# Minibinder interface with a PIG-L family deacetylase

The target is a PIG-L family deacetylase from the TACK group, possibly a single domain of it, and the binder has 92 residues. All structures and binding outcomes here are computational estimates, and none has been measured.

Target sequence: MDLSRVLVFVAHPDDEVIGCGGTIRKAVKQGGKVRVVVFNPGGKSVAETTDEAVGQATRLSELDRVSDFLGFDHESWNIAEISNRREVVRKVVSEIRSFKPTMILTHSPGDRHHLHAEVSSVVSEATWHATQLYYLDLGQPWTPSAIYYFEVWDLFLQPSAIVNISDYMDDKVAAMKLYASQVEVFPYILDYLRALGKVRGLPMGFSYGEAFMRSQALTETG

Starting design: QPFSLDDFREILESLEALFEFLEDQWERAPHDDEDREFFARQLQRLVQLFLSYYDGSRFPGRSEEFQELADEYRDYLERYFKRHGIDDFDFR

Co-folded model of the target and the binder:
């Protein structure tokens, strides 16, 4: 995986840490550039008594702190539901052509959460369009080296890549702790992240890994 | 090549932690048929990961210690799946 310019598309703040927080930190520490695009910073996953606007502000504040800690740039789109697919596809094309990623990371299409699967679908379609000689108002064509899916809730039997994050696992956990609203809702999330890291790393001969599945979308774009 | 007994123990303990997390998610959410199928698929994938390590393609010459540890984990999974009504599982 070429980590020199990594563009991450996620549905919610924290998905980037859960799915690829160690890989993000590794890329940054190796002198790479990382940009995270969040579709929906929404507050519905904060405690039930918190109204949505307060929850959203909390999630955005946490995202800012995580971005400073791990060293990535970010933008939030406030898209809770993809009601105009063409408009969202064009936004993603614009991001790809502007940032010029070597690598795109996003949700698995098999993920249970509806927005995760929709983000996966839109990113795959938009990446195809980004390579083409149209939509030139959105910038010049750009072809990333690959799209990889990360593991949030959809676990891969035979991942196509495992990144060694042994030196970055503590940073991944520390970043997840900065999402205090989410740790409150998911009290075992930190243990989960370490456990998944070991399950992926130890069979490869290192302490912690992050698993990815290569998308087939770009095999049609070349 | 083959990883140590300590590595194997850590992998099994980590798989147990993943099952406990999925159980917590299961207990906290309302369940419909799609949620139940998704949860069952993740548990089945974790068992398949266990079987890939247990099968011994990575531990030539399984010892009694490896077998005991693997059997304890299989017993844990059987109790776990009975608790969740998942009974179409094969550990072979």
């Amino acid at each position: 995986m070429d980590l020199s310019r990594v563009l991450v598309f996620v549905a919610h703040p924290d998905d980037e840490v859960i799915g690829c927080g160690g890989t993000i930190r590794k890329a940054v520490k190796q002198g790479g550039k990382v940009r995270v695009v969040v579709f929906n910073p929404g507050g519905k996953s904060v405690a039930e008594t918190t109204d949505e606007a307060v929850g959203q502000a909390t999630r955005l504040s946490e995202l800012d702190r995580v971005s400073d800690f791990l060293g990535f740039d970010h933008e939030s789109w406030n898209i809770a539901e993809i009601s105009n697919r063409r408009e969202v596809v064009r936004k993603v094309v614009s991001e790809i052509r502007s940032f010029k990623p070597t690598m795109i990371l996003t949700h698995s299409p098999g993920d249970r959460h509806h927005l995760h699967a929709e983000v996966s679908s839109v990113v795959s379609e938009a990446t195809w369009h980004a390579t083409q000689l149209y939509y030139l108002d959105l910038g010049q064509p750009w072809t990333p080296s690959a799209i990889y899916y990360f593991e949030v809730w959809d676990l891969f039997l035979q991942p196509s890549a495992i990144v060694n994050i042994s030196d970055y696992m503590d940073d991944k956990v520390a970043a997840m702790k900065l999402y205090a609203s989410q740790v409150e809702v998911f009290p075992y999330i930190l243990d989960y992240l370490r456990a998944l890291g070991k399950v992926r790393g130890l069979p490869m001969g290192f302490s912690y890994g992050e698993a990815f599945m290569r998308s087939q979308a770009l095999t049609e774009t070349g | 090549q083959p990883f140590s007994l300590d590595d194997f123990r850590e992998i099994l303990e980590s798989l147990e932690a993943l099952f406990e997390f999925l159980e917590d998610q299961w207990e906290r959410a309302p369940h419909d048929d799609e949620d139940r199928e998704f949860f069952a698929r993740q548990l089945q994938r974790l068992v398949q990961l266990f079987l890939s390590y247990y099968d011994g393609s990575r531990f030539p010459g399984r010892s009694e210690e490896f077998q005991e540890l693997a059997d304890e984990y299989r017993d844990y999974l059987e109790r776990y799946f009975k608790r969740h009504g998942i009974d179409d599982f094969d550990f072979r």

Every residue cited with a number above 100 is the target's, and the rest are the binder's. Binder helix 1 lies along a target helix, with L18 against Y192, A195, L196 and V199, and F21 among W153, Y188, I189 and Y192. Helix 2 follows the target's loops, where F38 meets R112 and W153, and R45 pairs with D154. Y53 reaches V199 and P203.

Each variant is built on and compared with the template, the best design so far, beginning with this one.

## Helix 1 and the D154 loop

A17F with Q25D is predicted to have no effect on binding. F17 reaches D191, while D25 gives up the glutamine's contact with F186, and the binder repositions. Gains and losses may cancel, and the template stays.

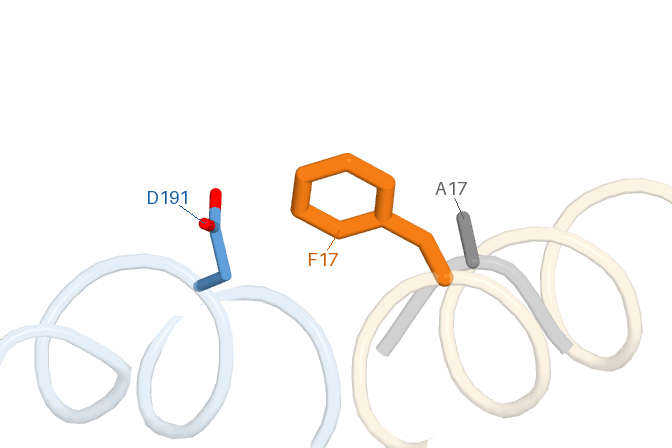
A17F near target D191, with the old binder overlaid on the new pose, the old side chain gray, the new one orange and target residues blue. Dashes in these pictures mark polar contacts in a single prediction; a bond that most other predictions lack is treated as absent in the text.

The R45K and Y76F variant is set against the template, and its predicted binding is superior. Lysine keeps the salt bridge to D154 and the hydrogen bond to the L155 backbone, and also lies against L155 and L157. Its flexible carbon chain plausibly suits these leucines. Position 76, in helix 3, is away from the interface, though its share cannot be separated. Both replacements enter the template.

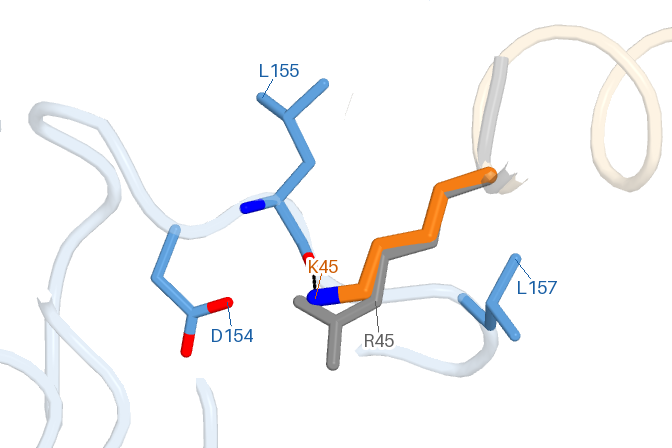
R45K with target D154, L155 and L157.

## The nonpolar face and the R112 loop

The expected effect of F3V, L15M and L49F on affinity is detrimental. V3 loses P203, while M15 still meets V199. F49 trades L157 for P159, I162, V199 and R200, but the binder moves and K45 no longer rests against L155. The ring may be too bulky here.

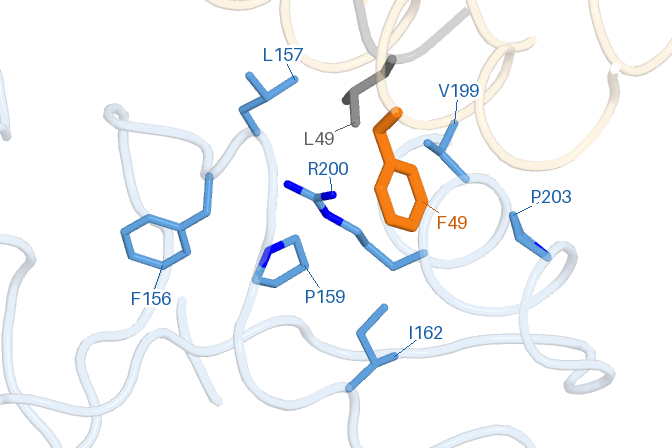
L49F among target L157, P159, I162, V199 and R200.

When the binder is modified through F21R, L22D and L49M, its predicted affinity falls sharply. R21 leaves the phenylalanine's largely aromatic pocket for a salt bridge with D191. D22 puts a charge against Y188, and M49 meets L155 and R200 in an altered pose. The salt bridge seems a poor exchange for the buried ring.

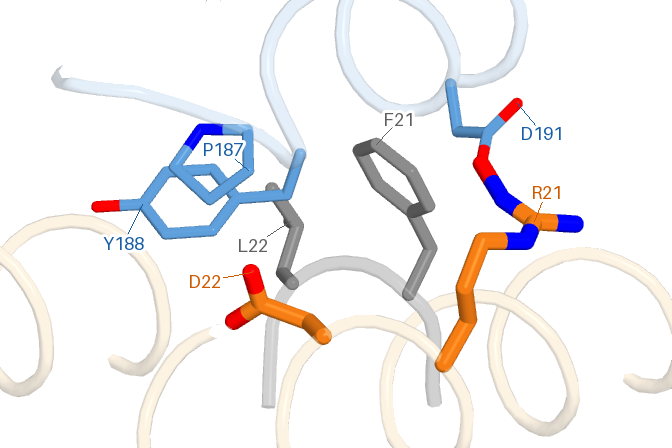
F21R and L22D near target P187, Y188 and D191, with the old binder overlaid on the new pose.

The sequence containing F3N, L18I and F38D is modelled to bind more loosely. N3 loses P203, and I18 misses V199. D38 makes a backbone hydrogen bond with R112 but abandons the ring's contacts with D111, W153 and D154. The binder shifts, and K45 loses D154 and L155.

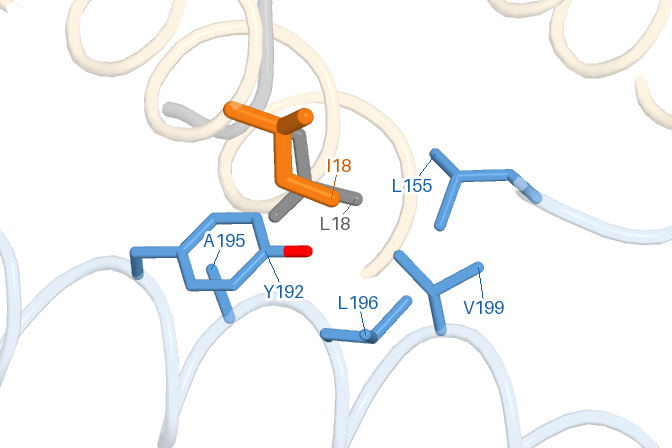
L18I beside target L155, Y192, A195, L196 and V199.

Under E10Y and L49W, computed affinity moves downward. Y10 touches K198 but cannot keep the glutamate's salt bridge. W49 spreads from L157 to P203, while L18 loses V199 and K45 stops resting against L155. The large side chain may gain its contacts at the expense of others.

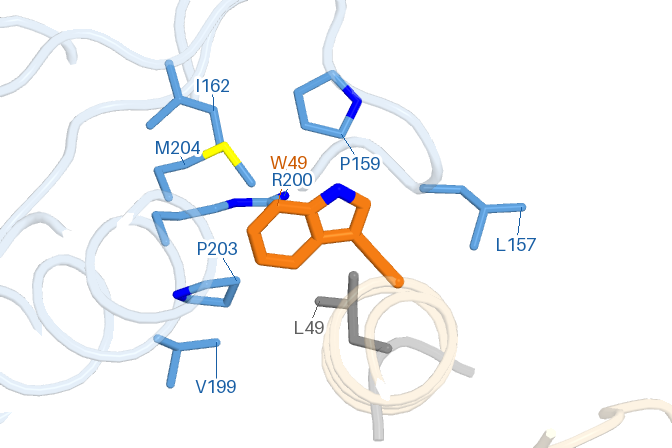
L49W among target L157, P159, I162, V199, R200 and P203.

F3I with F38L is predicted to weaken binding. I3 preserves the P203 contact, whereas L38 makes no lasting contact, and both Q42 and K45 lose their hydrogen bonds to the L155 backbone. This suggests that the flat ring at 38 helps seat helix 2.

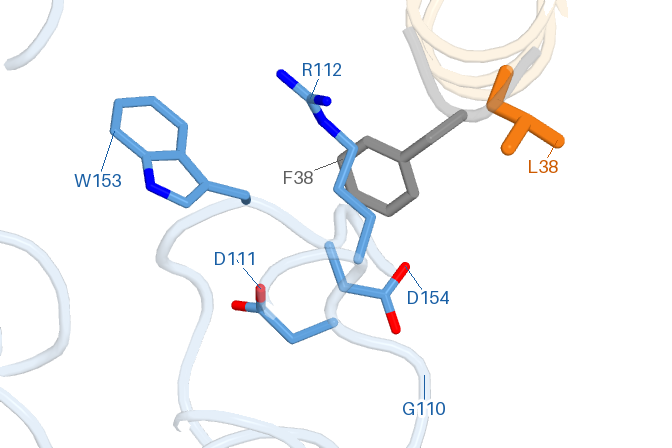
F38L facing target D111, R112, W153 and D154.

Against the template, the Q25I, D32N and F38K variant has far inferior predicted binding. I25 loses F186, and position 32 is out of contact before and after. K38 only grazes G110, and K45 comes away from D154 and L155. Repulsion between K38 and R112 may compound the loss of the ring.

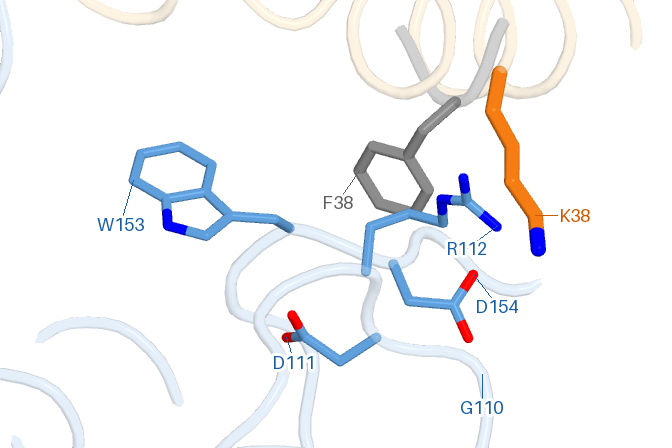
F38K facing target G110, D111, R112, W153 and D154.

For L15T, L18G, D32M and F38L, the expected effect on affinity is detrimental. T15 and G18 give up the leucines' nonpolar contacts and only brush Y188 as the binder slides. L38 retains just R112, and M32 stays clear of the target. Glycine probably also destabilizes helix 1.

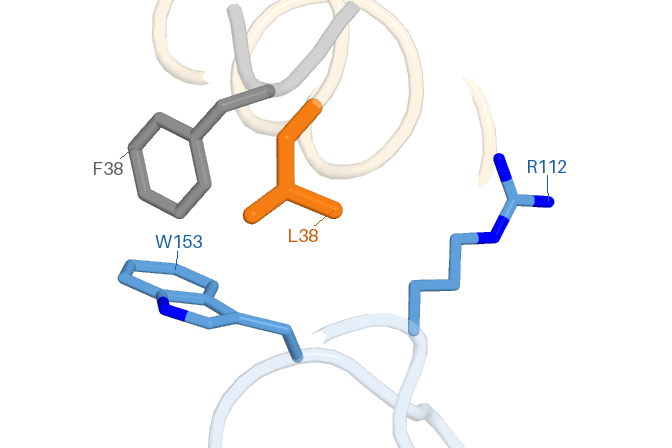
F38L near target R112 and W153, with the old binder overlaid on the new pose.

## Around P203 and L157

With the binder modified through Q1H, E10Q and Y53F, predicted affinity rises. H1 has no persistent contact, and Q10 exchanges the K198 salt bridge for contact with L202. F53 stays against P203 without the tyrosine's hydrogen bond to the V199 backbone, and L22 now reaches Y192. Less polar side chains may suit this end of the site, though no replacement is isolated. All three join the template.

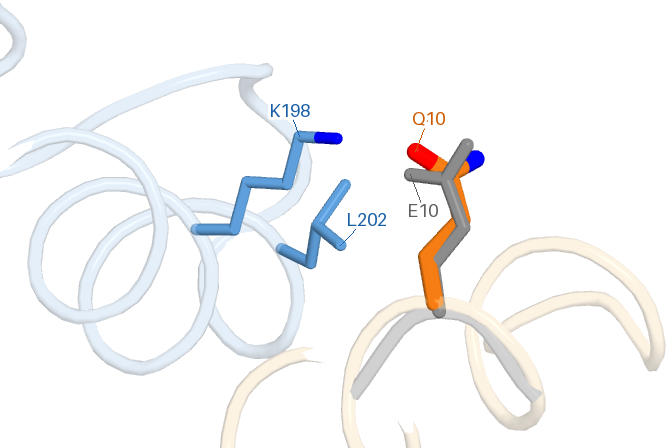
E10Q with target K198 and L202.

The sequence containing L49M and F89I is modelled to bind about as tightly as the template. M49 lies against L155 and L157, where leucine only skimmed L157, and position 89 is outside the interface. Methionine appears tolerated, which points to F21R and L22D as the likelier cause of the earlier drop. Neither replacement is kept.

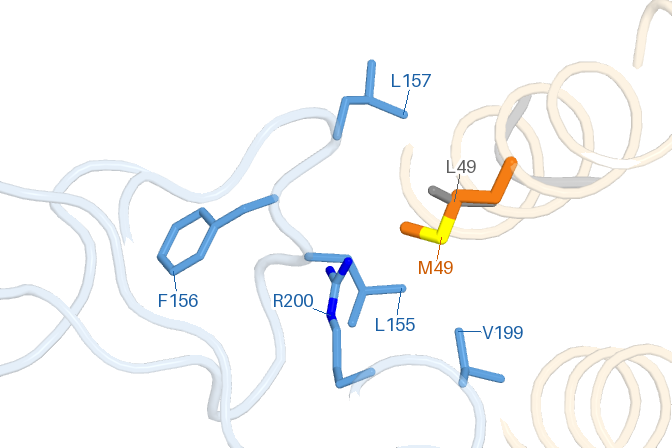
L49M beside target L155, F156, L157, V199 and R200.

Under S14T and L49F, computed affinity moves steeply downward. T14 meets A195 as serine did. F49 again reaches P159, I162, V199 and R200, and the binder again moves, with L18 losing L196 and V199 and F21 losing W153. The ring may be levering helix 1 out of place.

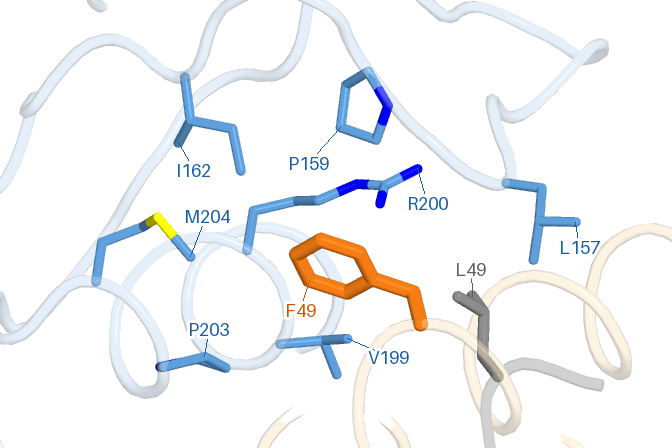
L49F among target P159, I162, V199, R200 and P203.

## The core of the site and its edges

Together, L18A, E34Q, L49I and F53Y weaken predicted binding. A18 keeps only Y192, probably leaving a gap over A195, L196 and V199. I49 makes only glancing contacts, and position 34 is out of contact either way. Y53 meets P203 without regaining its hydrogen bond.

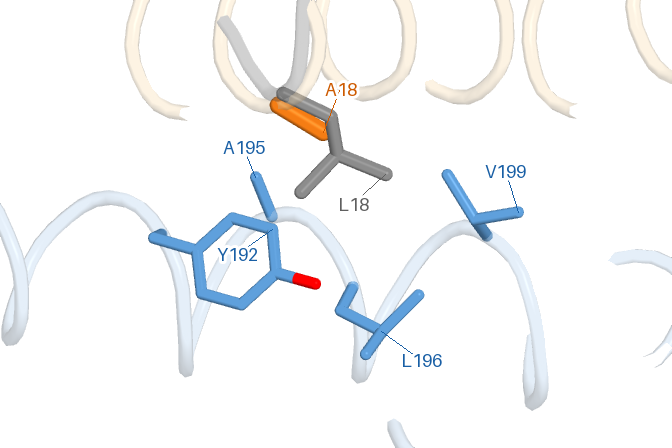
L18A facing target Y192, A195, L196 and V199.

The D35E, K45V and L46W variant proves far inferior to the template in modelled binding. E35 loses the salt bridge to R112. V45 still touches L155 but can neither pair with D154 nor hydrogen-bond to the backbone through its side chain. W46 adds Y192 and L196, which apparently does not offset these polar losses.

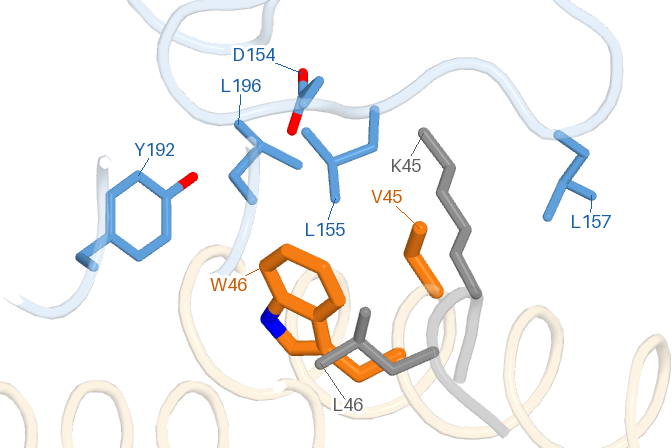
K45V and L46W with target D154, L155, L157, Y192 and L196.

The expected effect of A17T, L22M, H31R and G56Q is beneficial. T17 rests against D191 and A195, where alanine scarcely reached A195, and M22 spans from Y192 to L155. These modest enlargements plausibly fill gaps beside the core. R31 and Q56 stay off the target, although replacing glycine may steady helix 2. All four are carried forward.

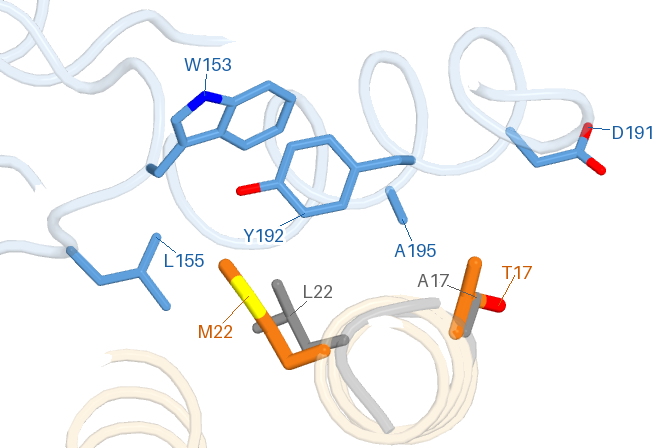
L22M and A17T with target W153, L155, D191, Y192 and A195.

When the binder is modified through H1G, F3L, T17V and D35S, predicted affinity holds steady. V17 keeps the threonine's contacts, suggesting that shape matters more than the hydroxyl, and position 3 remains marginal. G1 loses P203, M204 and G205, and S35 loses the R112 salt bridge, at no evident net cost. The template is unchanged.

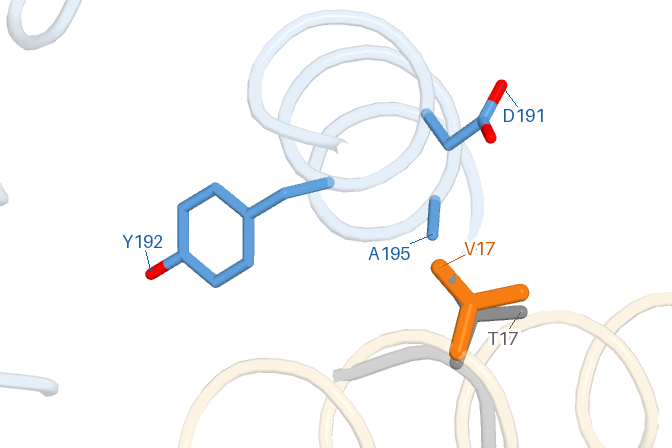
T17V beside target D191, Y192 and A195.

The sequence containing F21Q, Q42D, K45Q and F53H is predicted to bind far more loosely. It cannot be placed reliably on the target, so its contacts are unknown. The replacements remove the ring in the W153 pocket and the charge facing D154, and alter the side chains that met the L155 backbone and P203.

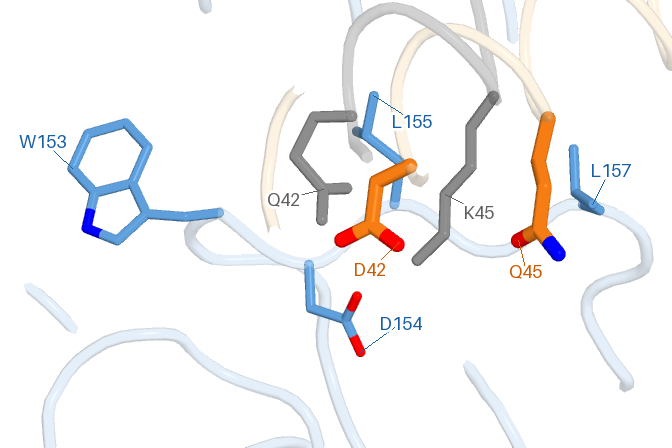
K45Q and Q42D near target W153, D154, L155 and L157, with the variant overlaid on the template's pose.

## What the target asks of a binder

The best design carries Q1H, E10Q, A17T, L22M, H31R, R45K, Y53F, G56Q and Y76F. Its predicted binding is far better than that of the starting design, and its interface is modelled with confidence.

Final design: HPFSLDDFRQILESLETLFEFMEDQWERAPRDDEDREFFARQLQKLVQLFLSFYDQSRFPGRSEEFQELADEYRDFLERYFKRHGIDDFDFR

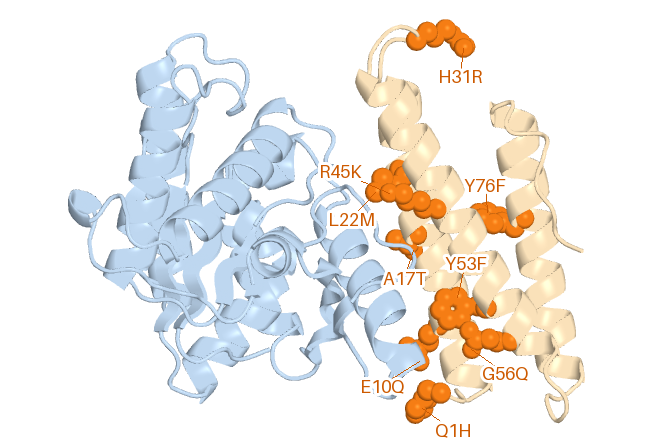
The final complex, with the target pale blue, the binder pale orange and side chains that differ from the start as orange spheres.

Because replacements come in groups, the preferences at single positions are inferences. The predictions favor a nonpolar core on helix 1, with leucine at 18 against Y192, A195, L196 and V199, and phenylalanine at 21 in the pocket beside W153. Around it, they favor threonine or valine at 17, methionine at 22 and glutamine at 10.

On helix 2, they favor phenylalanine at 38 against R112 and W153, and lysine at 45 to pair with D154 and, along with Q42, hydrogen-bond to the L155 backbone. Leucine or methionine suits 49, and phenylalanine at 53 covers P203. Positions 1 and 35 appear more forgiving.

The predictions disfavor aromatic bulk at 49, small side chains at 18, loss of the ring at 21 or 38, and loss of the positive charge at 45. Extra contacts appear to be of little use when they displace these anchors.